Changes to a minibinder against a polyketide cyclase

The surface that the binder covered on its target, a polyketide cyclase, centred on a helix with an exposed hydrophobic face and a border of basic side chains. It extended over neighbouring loops and onto a patch of strands. All structures and all shifts in binding described here were computed, and none was measured.

Target sequence: MAQWNRLIEAPPDAVWEVLSDGRSYARFVVGTHESWEQDGQWPVPGAELGYTLKLGPWSYRGRTLSRLCEPTHRLELEVHTDVGSARVAFRIEPWGDGTLVLVDEHPLRGPAARWHNSAVDALMRWRNRKMLDRLAHVVASTREKTHGRA

Starting binder, 94 residues: DDFDFFGDFSDEEARFFFLAFAAWFYDIYDYDDDYPYNNLLRDLFDEFEDYVENGGNGVDFDDLYDRAADFEDEDAEDIMEILEAVEEIFEALQ

Backbone model:
Amino acid sequence: MAQWNRLIEAPPDAVWEVLSDGRSYARFVVGTHESWEQDGQWPVPGAELGYTLKLGPWSYRGRTLSRLCEPTHRLELEVHTDVGSARVAFRIEPWGDGTLVLVDEHPLRGPAARWHNSAVDALMRWRNRKMLDRLAHVVASTREKTHGRA
Amino acid sequence: DDFDFFGDFSDEEARFFFLAFAAWFYDIYDYDDDYPYNNLLRDLFDEFEDYVENGGNGVDFDDLYDRAADFEDEDAEDIMEILEAVEEIFEALQ
């Protein structure tokens, strides 16, 4: 199990707005080419996102389910692939004038659950560091659009 | 409905994971042209793609390790460990 965090200079509601829009995930999840809401009402538990990975001519379409949703506090996801699944949990905590976002991720099923070692931890550390940096950027850019959604 | 997965990767599983992994690295490349590992990562994934698609000779990991060892930025140690992980996946494809 691995956990990473980032202080984002925006209020918890601004962070939640990004996490609660399924189309935002392609902008901050490293490797995701497109993302969209495809079943239920994201991020209500049971709701589903579709996503794509793309590398030159290769492409893959997967799905992500919301498993737990506590608005402005916690969002737990289950990412599904042809070869396994993983849990991703976001926690959002007020911190001064900003928000501390914590993420933890671990495999549930498939070869990644067995393959978990120091090299997999390094890959997840690197990818999640980049993801959290991107999330902060997306939150900042989306704040100007928040008034249009209220 | 626990799915007990014990043993080595299947060829399909290893290929899927490697391609997904490559998509992560190419996404970083497209996002930040100046990322110091871009040429190394491009060679890694071009060699792997050639192996998968065209029956190429595989990836020269010794060359990649030597090149990664010349970097001293904050990602250097992580990139070295990532190369080790990718090599394990590549070996599972044999």

At the start, the binder's second helix laid aromatic side chains across this surface, while Asp75 and Asp78 of its fifth helix paired with target arginines. Each mutant was made from the best design so far, the incumbent, and compared with it.

For p.Phe3Trp with p.Tyr35Phe, the prediction amounted to a setback. Binder Phe3, in the first helix, had no stable contact, whereas loop residue Tyr35 hydrogen-bonded to target Trp126. Phenylalanine lacks the hydroxyl for such a bond, but the mutant could not be placed reliably and neither change was isolated.

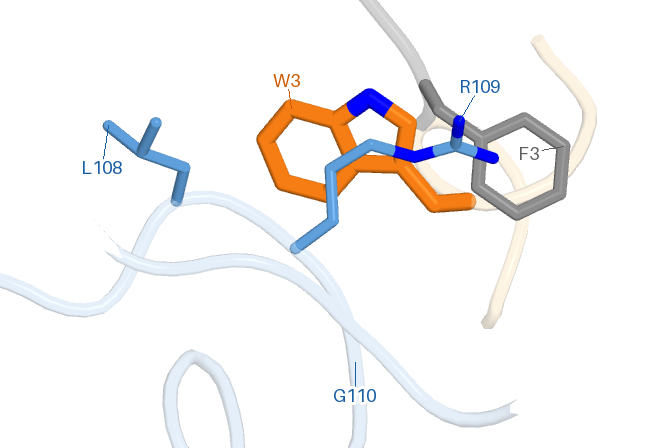
The p.Phe3Trp change near target Leu108, Arg109 and Gly110, with the old side chain gray, the new one orange and target residues blue. Only one of the repeated predictions is pictured each time, with dashes for its possible hydrogen bonds; the text follows the consensus of the predictions, so the two can differ.

Following p.Asp4Glu, the complex showed greatly improved predicted binding. Neither acid at this first-helix position held the target, so local contacts did not explain the gain. The binder shifted, bringing its Phe17 against target Ala119, Val120 and Leu123, while its Phe9, Glu13 and Phe16 left target Pro111, Val83 and Trp58, respectively. Seating a ring on that hydrophobic helix may have outweighed the losses. This mutant became the incumbent.

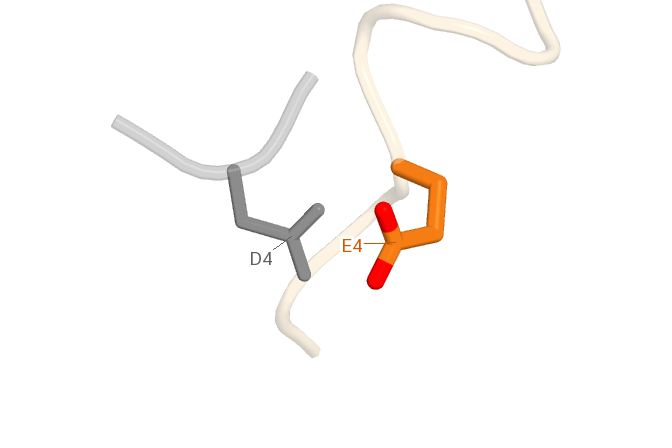
The p.Asp4Glu change, with the old binder laid onto the new pose and no target residue close enough to draw.

What p.Leu19Ile, p.Asp27Asn and p.Ile28Lys produced was much weaker predicted binding, with no dependable pose. In the binder's second helix, Leu19 had touched target Leu55, Asp27 had bonded to the backbone of target Gly31 and paired with Arg134, and Ile28 had rested on target Val30, Trp126 and Lys130. Removing an acid and adding a lysine beside basic residues plausibly hurt, though the changes could not be separated.

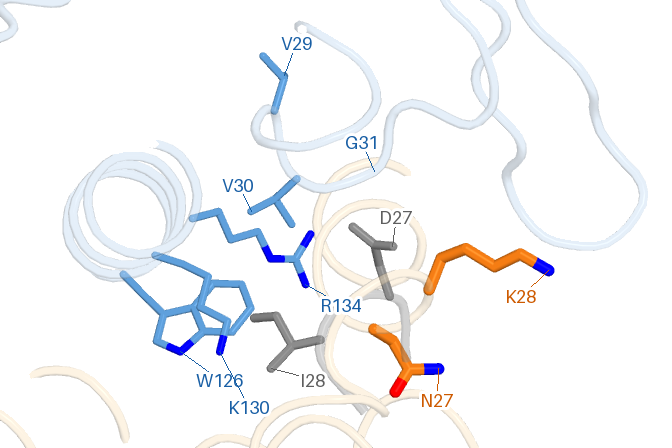
The p.Asp27Asn and p.Ile28Lys changes with target Val30, Gly31, Trp126, Lys130 and Arg134.

Against the target, the p.Phe17Leu form was predicted to perform far worse than the incumbent. The second-helix ring had spanned target Trp115, Ala119, Val120 and Leu123, but leucine reached only Pro111 in a displaced pose. A new salt bridge from binder Glu13 to target Arg114 did not compensate. The smaller side chain probably covered this broad patch less well.

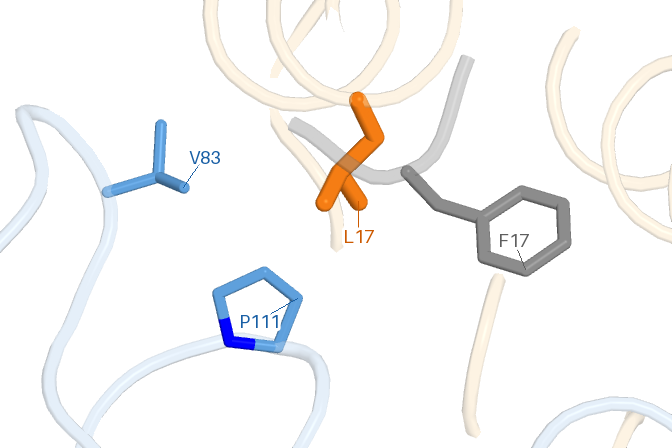
The p.Phe17Leu change with target Val83 and Pro111, the old binder laid onto the new pose.

Together, p.Asp2Ile, p.Phe5Tyr and p.Ile28Val came out as a predicted improvement. Binder positions 2 and 5, in the first helix, had no lasting target contact before or after. Valine at 28 stayed on target Trp126 and Lys130 but no longer reached Val30. These contacts offered no clear reason for the gain, and all three changes were carried forward into the new incumbent.

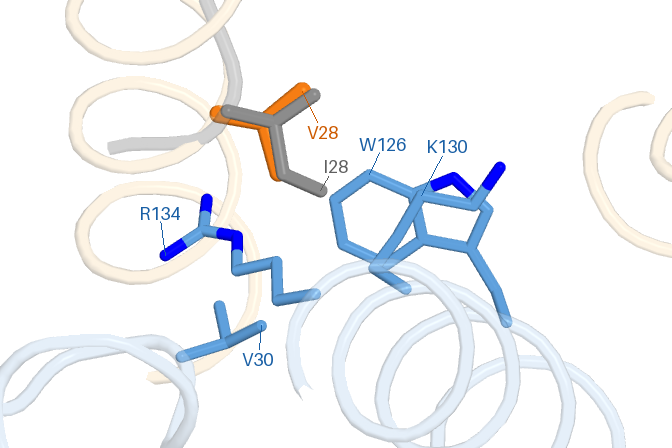
The p.Ile28Val change with target Val30, Trp126, Lys130 and Arg134.

Following p.Arg15Phe, modelled binding was severely impaired, and the binder's position became uncertain. Arg15, in its second helix, had not engaged the target, so no lost contact accounted for this result.

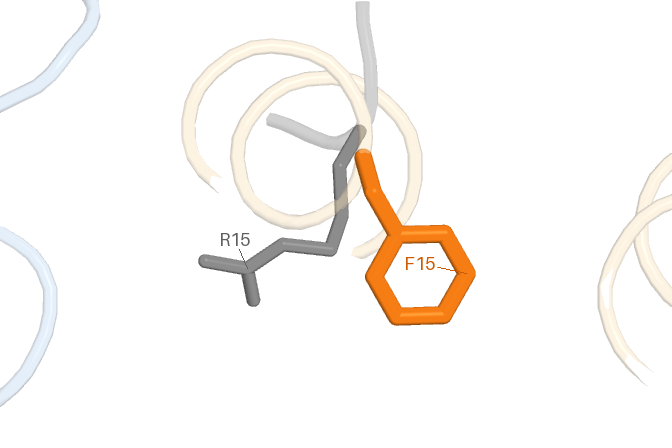
The p.Arg15Phe change, with no target residue near enough to draw.

What p.Phe3Lys with p.Tyr5Phe gave was far weaker expected binding. By now binder Phe3 lay on target Leu55 and Gly56, a contact that lysine failed to keep, and the new Phe5 merely grazed target Trp115 and Asn117. The pose moved, taking binder Phe17 off target Ala119 and Leu123. A charged side chain may have been a poor match for the nonpolar spot at Leu55.

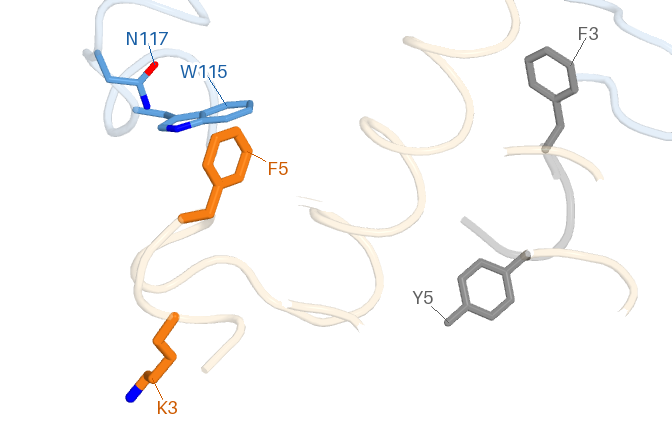
The p.Phe3Lys and p.Tyr5Phe changes with target Trp115 and Asn117, the old binder laid onto the new pose.

The p.Leu19Met form performed on a par with the incumbent in the prediction. Methionine lay against target Leu55 as leucine had, consistent with their similar size and hydrophobicity. The change was not retained.

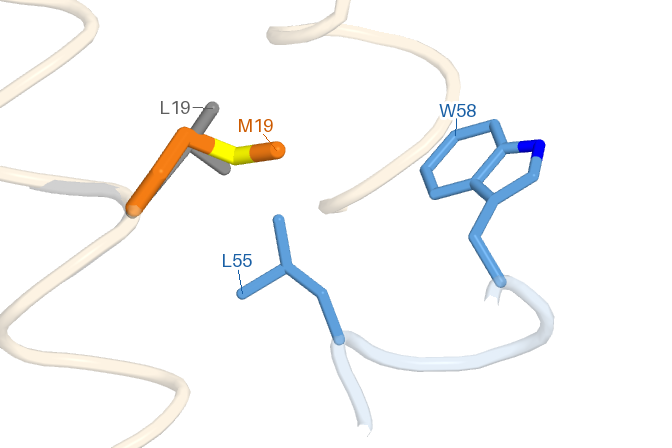
The p.Leu19Met change with target Leu55 and Trp58.

For p.Leu19Met with p.Ile79Leu, the computed result was a large setback. Ile79, in the binder's fifth helix, had contacted target Trp126, and leucine did not. As the pose shifted, binder Met19 lay on target Trp58 instead of Leu55, and binder Phe17 left target Ala119 and Leu123. Since methionine alone had been neutral, the different branching at 79, alone or in combination, was the likelier cause.

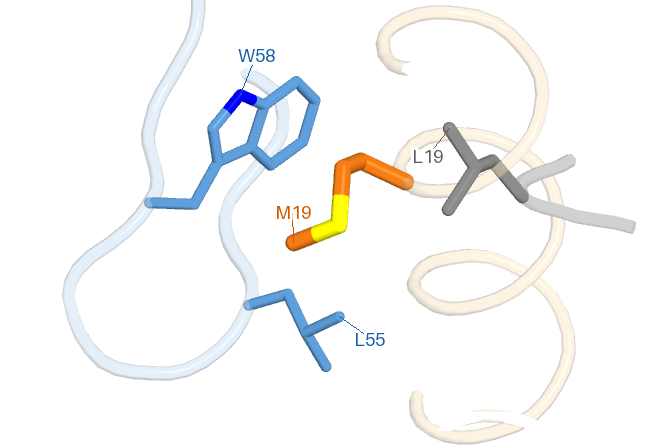
The p.Leu19Met change with target Leu55 and Trp58.

Following p.Arg15Phe, p.Phe16Leu and p.Leu44Phe, the complex showed impaired predicted binding. Binder position 15 and third-helix position 44 stayed clear of the target. Phe16, in the second helix, had covered target Pro111, Ala112 and Met124, whereas leucine touched Val83 and Pro111. Binder Phe21 and Asp75 also lost their packing against target Trp126. The penalty was milder than for p.Arg15Phe alone, which the contacts did not explain.

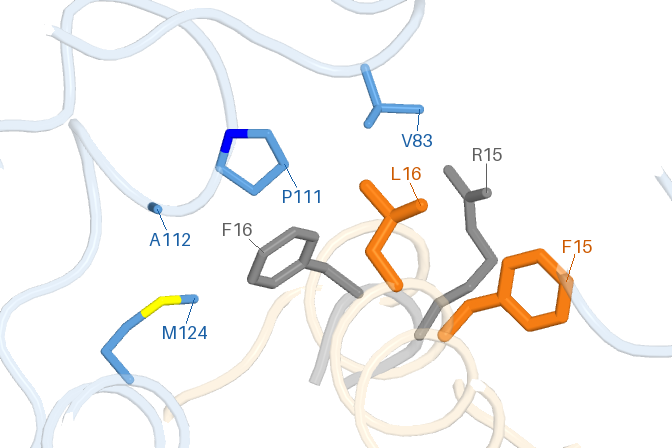
The p.Phe16Leu and p.Arg15Phe changes with target Val83, Pro111, Ala112 and Met124.

What p.Phe16Leu, p.Phe17Leu and p.Asp32Glu yielded was weaker modelled binding. Binder Leu16 touched only target Val83, and Leu17 kept target Val120 and Leu123 but missed Trp115 and Ala119. In a binder loop, the longer Glu32 reached target Lys130 to form a salt bridge that aspartate had not made. That gain apparently fell short of replacing the surface covered by the rings.

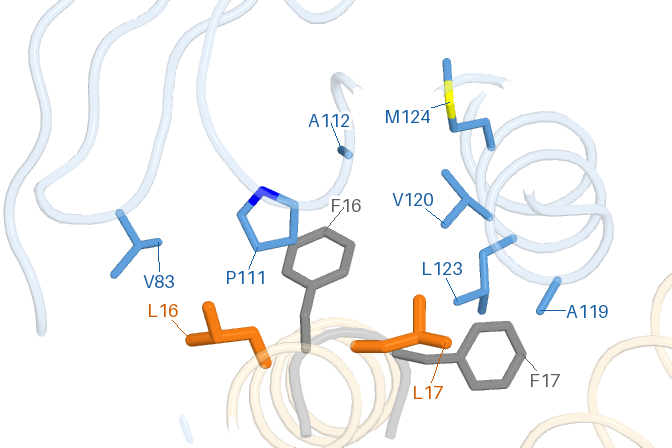
The p.Phe17Leu and p.Phe16Leu changes with target Val83, Pro111, Ala119, Val120 and Leu123.

The form carrying p.Phe18Leu and p.Trp24Ser was predicted to perform about as well as the incumbent. Binder position 18 touched no target residue either way. Trp24, in the second helix, had spread over target Val30, Leu123, Met124, Trp126 and Arg127. Serine kept only the last two but hydrogen-bonded to Arg127, and binder Glu74 gained a salt bridge to target Arg129. Polar gains may have balanced lost packing. Neither change was adopted.

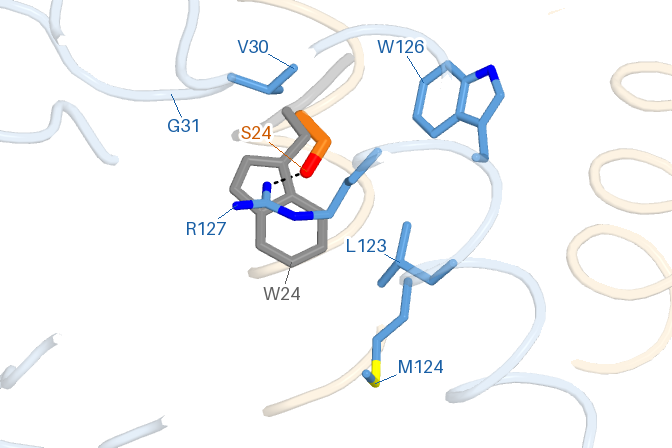
The p.Trp24Ser change with target Val30, Leu123, Met124, Trp126 and Arg127.

For p.Phe21Ile, the prediction was a major setback. This second-helix ring had bridged target Leu123 and Trp126, while isoleucine reached Leu123 alone. The binder slid, and its Phe17 came off target Ala119 and Val120. Hydrophobicity by itself seemed insufficient here without the ring's reach.

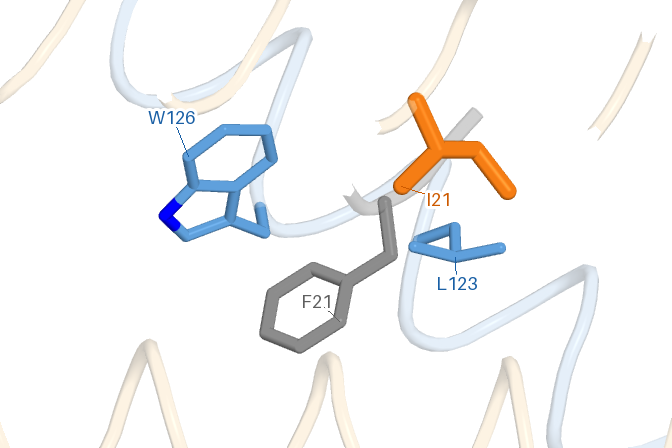
The p.Phe21Ile change with target Leu123 and Trp126.

Following p.Asp78Asn and p.Glu81Ser, expected binding dropped sharply and no reliable pose emerged. Both fifth-helix acids had leaned on target Ala122, and Asp78 had formed salt bridges with target Arg125 and Arg129. Neutral asparagine cannot supply that charge pairing, a likely contributor, although the serine's share remained unknown.

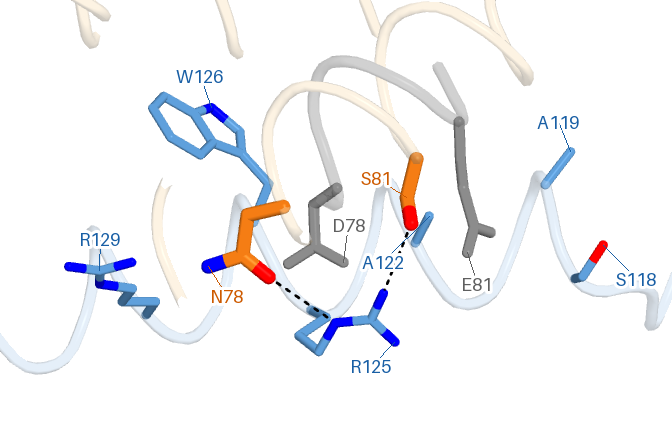
The p.Asp78Asn and p.Glu81Ser changes with target Ser118, Ala122, Arg125 and Arg129.

What p.Phe17Tyr, p.Leu19Met and p.Asp27Tyr produced was much weaker computed binding, without a trustworthy placement. Methionine had been tolerated alone, which pointed toward the tyrosines. One added a hydroxyl to the ring that had faced target Val120 and Leu123, and the other replaced the acid that held target Gly31 and Arg134. Either could have been responsible.

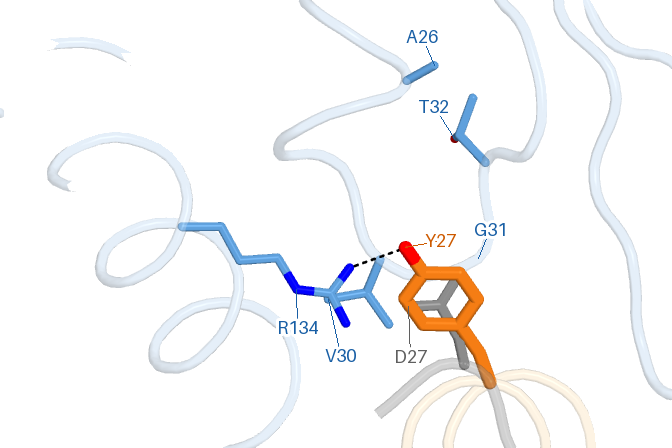
The p.Asp27Tyr change with target Val30, Gly31, Thr32 and Arg134.

Against the target, the p.Phe3Lys, p.Glu12Lys and p.Glu13Gln form was predicted to fare worse than the incumbent. Binder Lys3 touched target Trp58 in place of Leu55 and Gly56. In the second helix, Lys12 lost glutamate's salt bridge to target Arg114 and only brushed Pro111. Gln13 stayed on target Trp115 and added a hydrogen bond to the Pro111 backbone. Adding positive charge against this basic surface may have outweighed that bond.

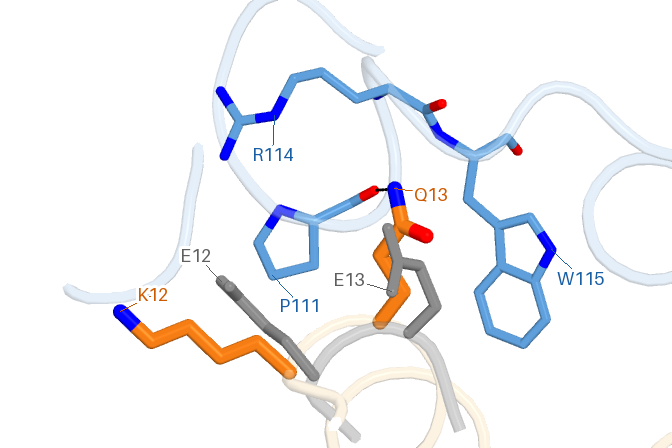
The p.Glu13Gln and p.Glu12Lys changes with target Pro111, Arg114 and Trp115.

Taken together, p.Glu13Gln and p.Trp24Ser were a predicted improvement. Binder Gln13 kept target Trp115, added Val83 and hydrogen-bonded to the backbone of Asp82, plausibly because an amide can donate a bond where a carboxylate cannot. Ser24 again traded tryptophan's broad packing for a bond to target Arg127. Binder Phe16 moved from target Pro111 onto Leu53 and Trp58, and binder Ala14 met target Trp115. Neither change had been tested alone, and both entered the new incumbent.

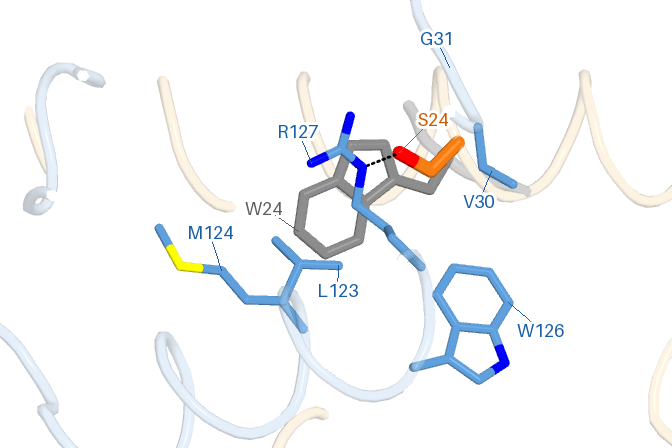
The p.Trp24Ser change with target Val30, Leu123, Met124, Trp126 and Arg127.

Following p.Leu19Met, p.Phe25Ile and p.Tyr26Leu, modelled binding was strongly impaired. Within the binder's second helix, Met19 added target Leu55 to leucine's contact with Trp58, and Ile25 sat on target Trp126, which phenylalanine had only skimmed. Leu26, however, scarcely reached target Leu55, where tyrosine had rested. The pose shifted, and binder Gln13 lost its packing on target Val83 and Trp115. Removing the rings may have unsettled the helix, but no single change could be blamed.

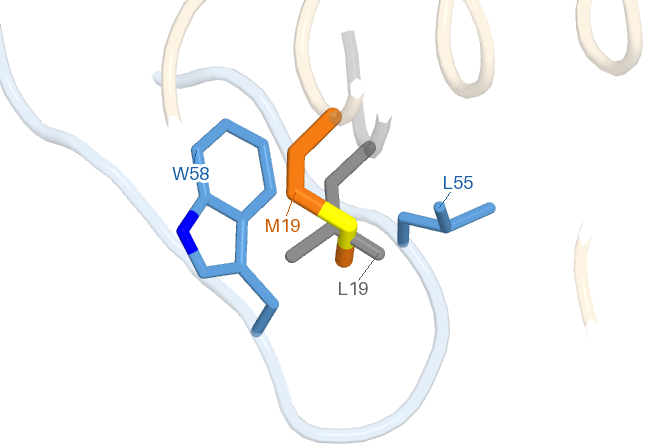
The p.Leu19Met change with target Leu55 and Trp58.

The best design overall carried p.Asp2Ile, p.Asp4Glu, p.Phe5Tyr, p.Glu13Gln, p.Trp24Ser and p.Ile28Val. It was predicted to bind far better than the starting binder, with a confidently modelled interface.

Final sequence: DIFEYFGDFSDEQARFFFLAFAASFYDVYDYDDDYPYNNLLRDLFDEFEDYVENGGNGVDFDDLYDRAADFEDEDAEDIMEILEAVEEIFEALQ

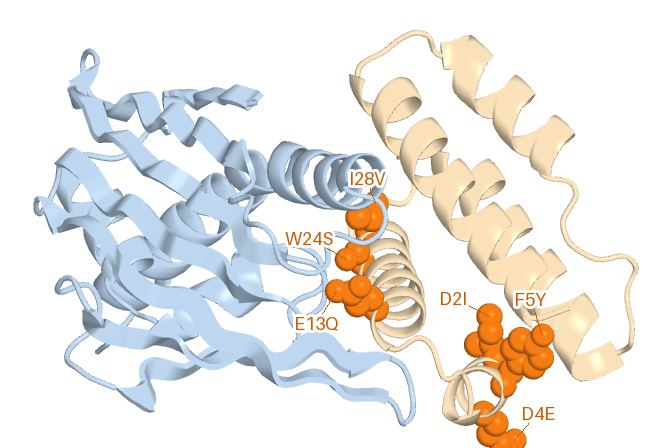
The whole final complex, with the target pale blue, the binder pale orange and side chains that differ from the start as orange spheres.

On this target, the predictions favored an aromatic centre with an acidic rim. The clearest preferences were for phenylalanine at binder positions 17 and 21, covering target Trp115, Ala119, Val120, Leu123 and Trp126. Combined changes gave less direct support for binder Phe16 on the patch around target Trp58 and Tyr60, Phe3 and Tyr26 on target Leu55, and Ile79 and Tyr35 on target Trp126. At the rim, the favored designs kept binder Asp27 against target Gly31 and Arg134, and Asp75 and Asp78 at the basic patch formed by target Arg125 and Arg129.

The predictions also favored binder Gln13 and Ser24 as a pair of hydrogen-bonding side chains, directed at the target's Asp82 backbone and Arg127, and accepted a compact hydrophobic residue at 28. They generally went against shrinking the central phenylalanines, neutralising the rim acids or adding lysines near the interface, and an extra salt bridge did not make up for lost aromatic packing. Even positions away from the target needed care, since changes at binder residues 4 and 15 moved predicted binding sharply in opposite directions.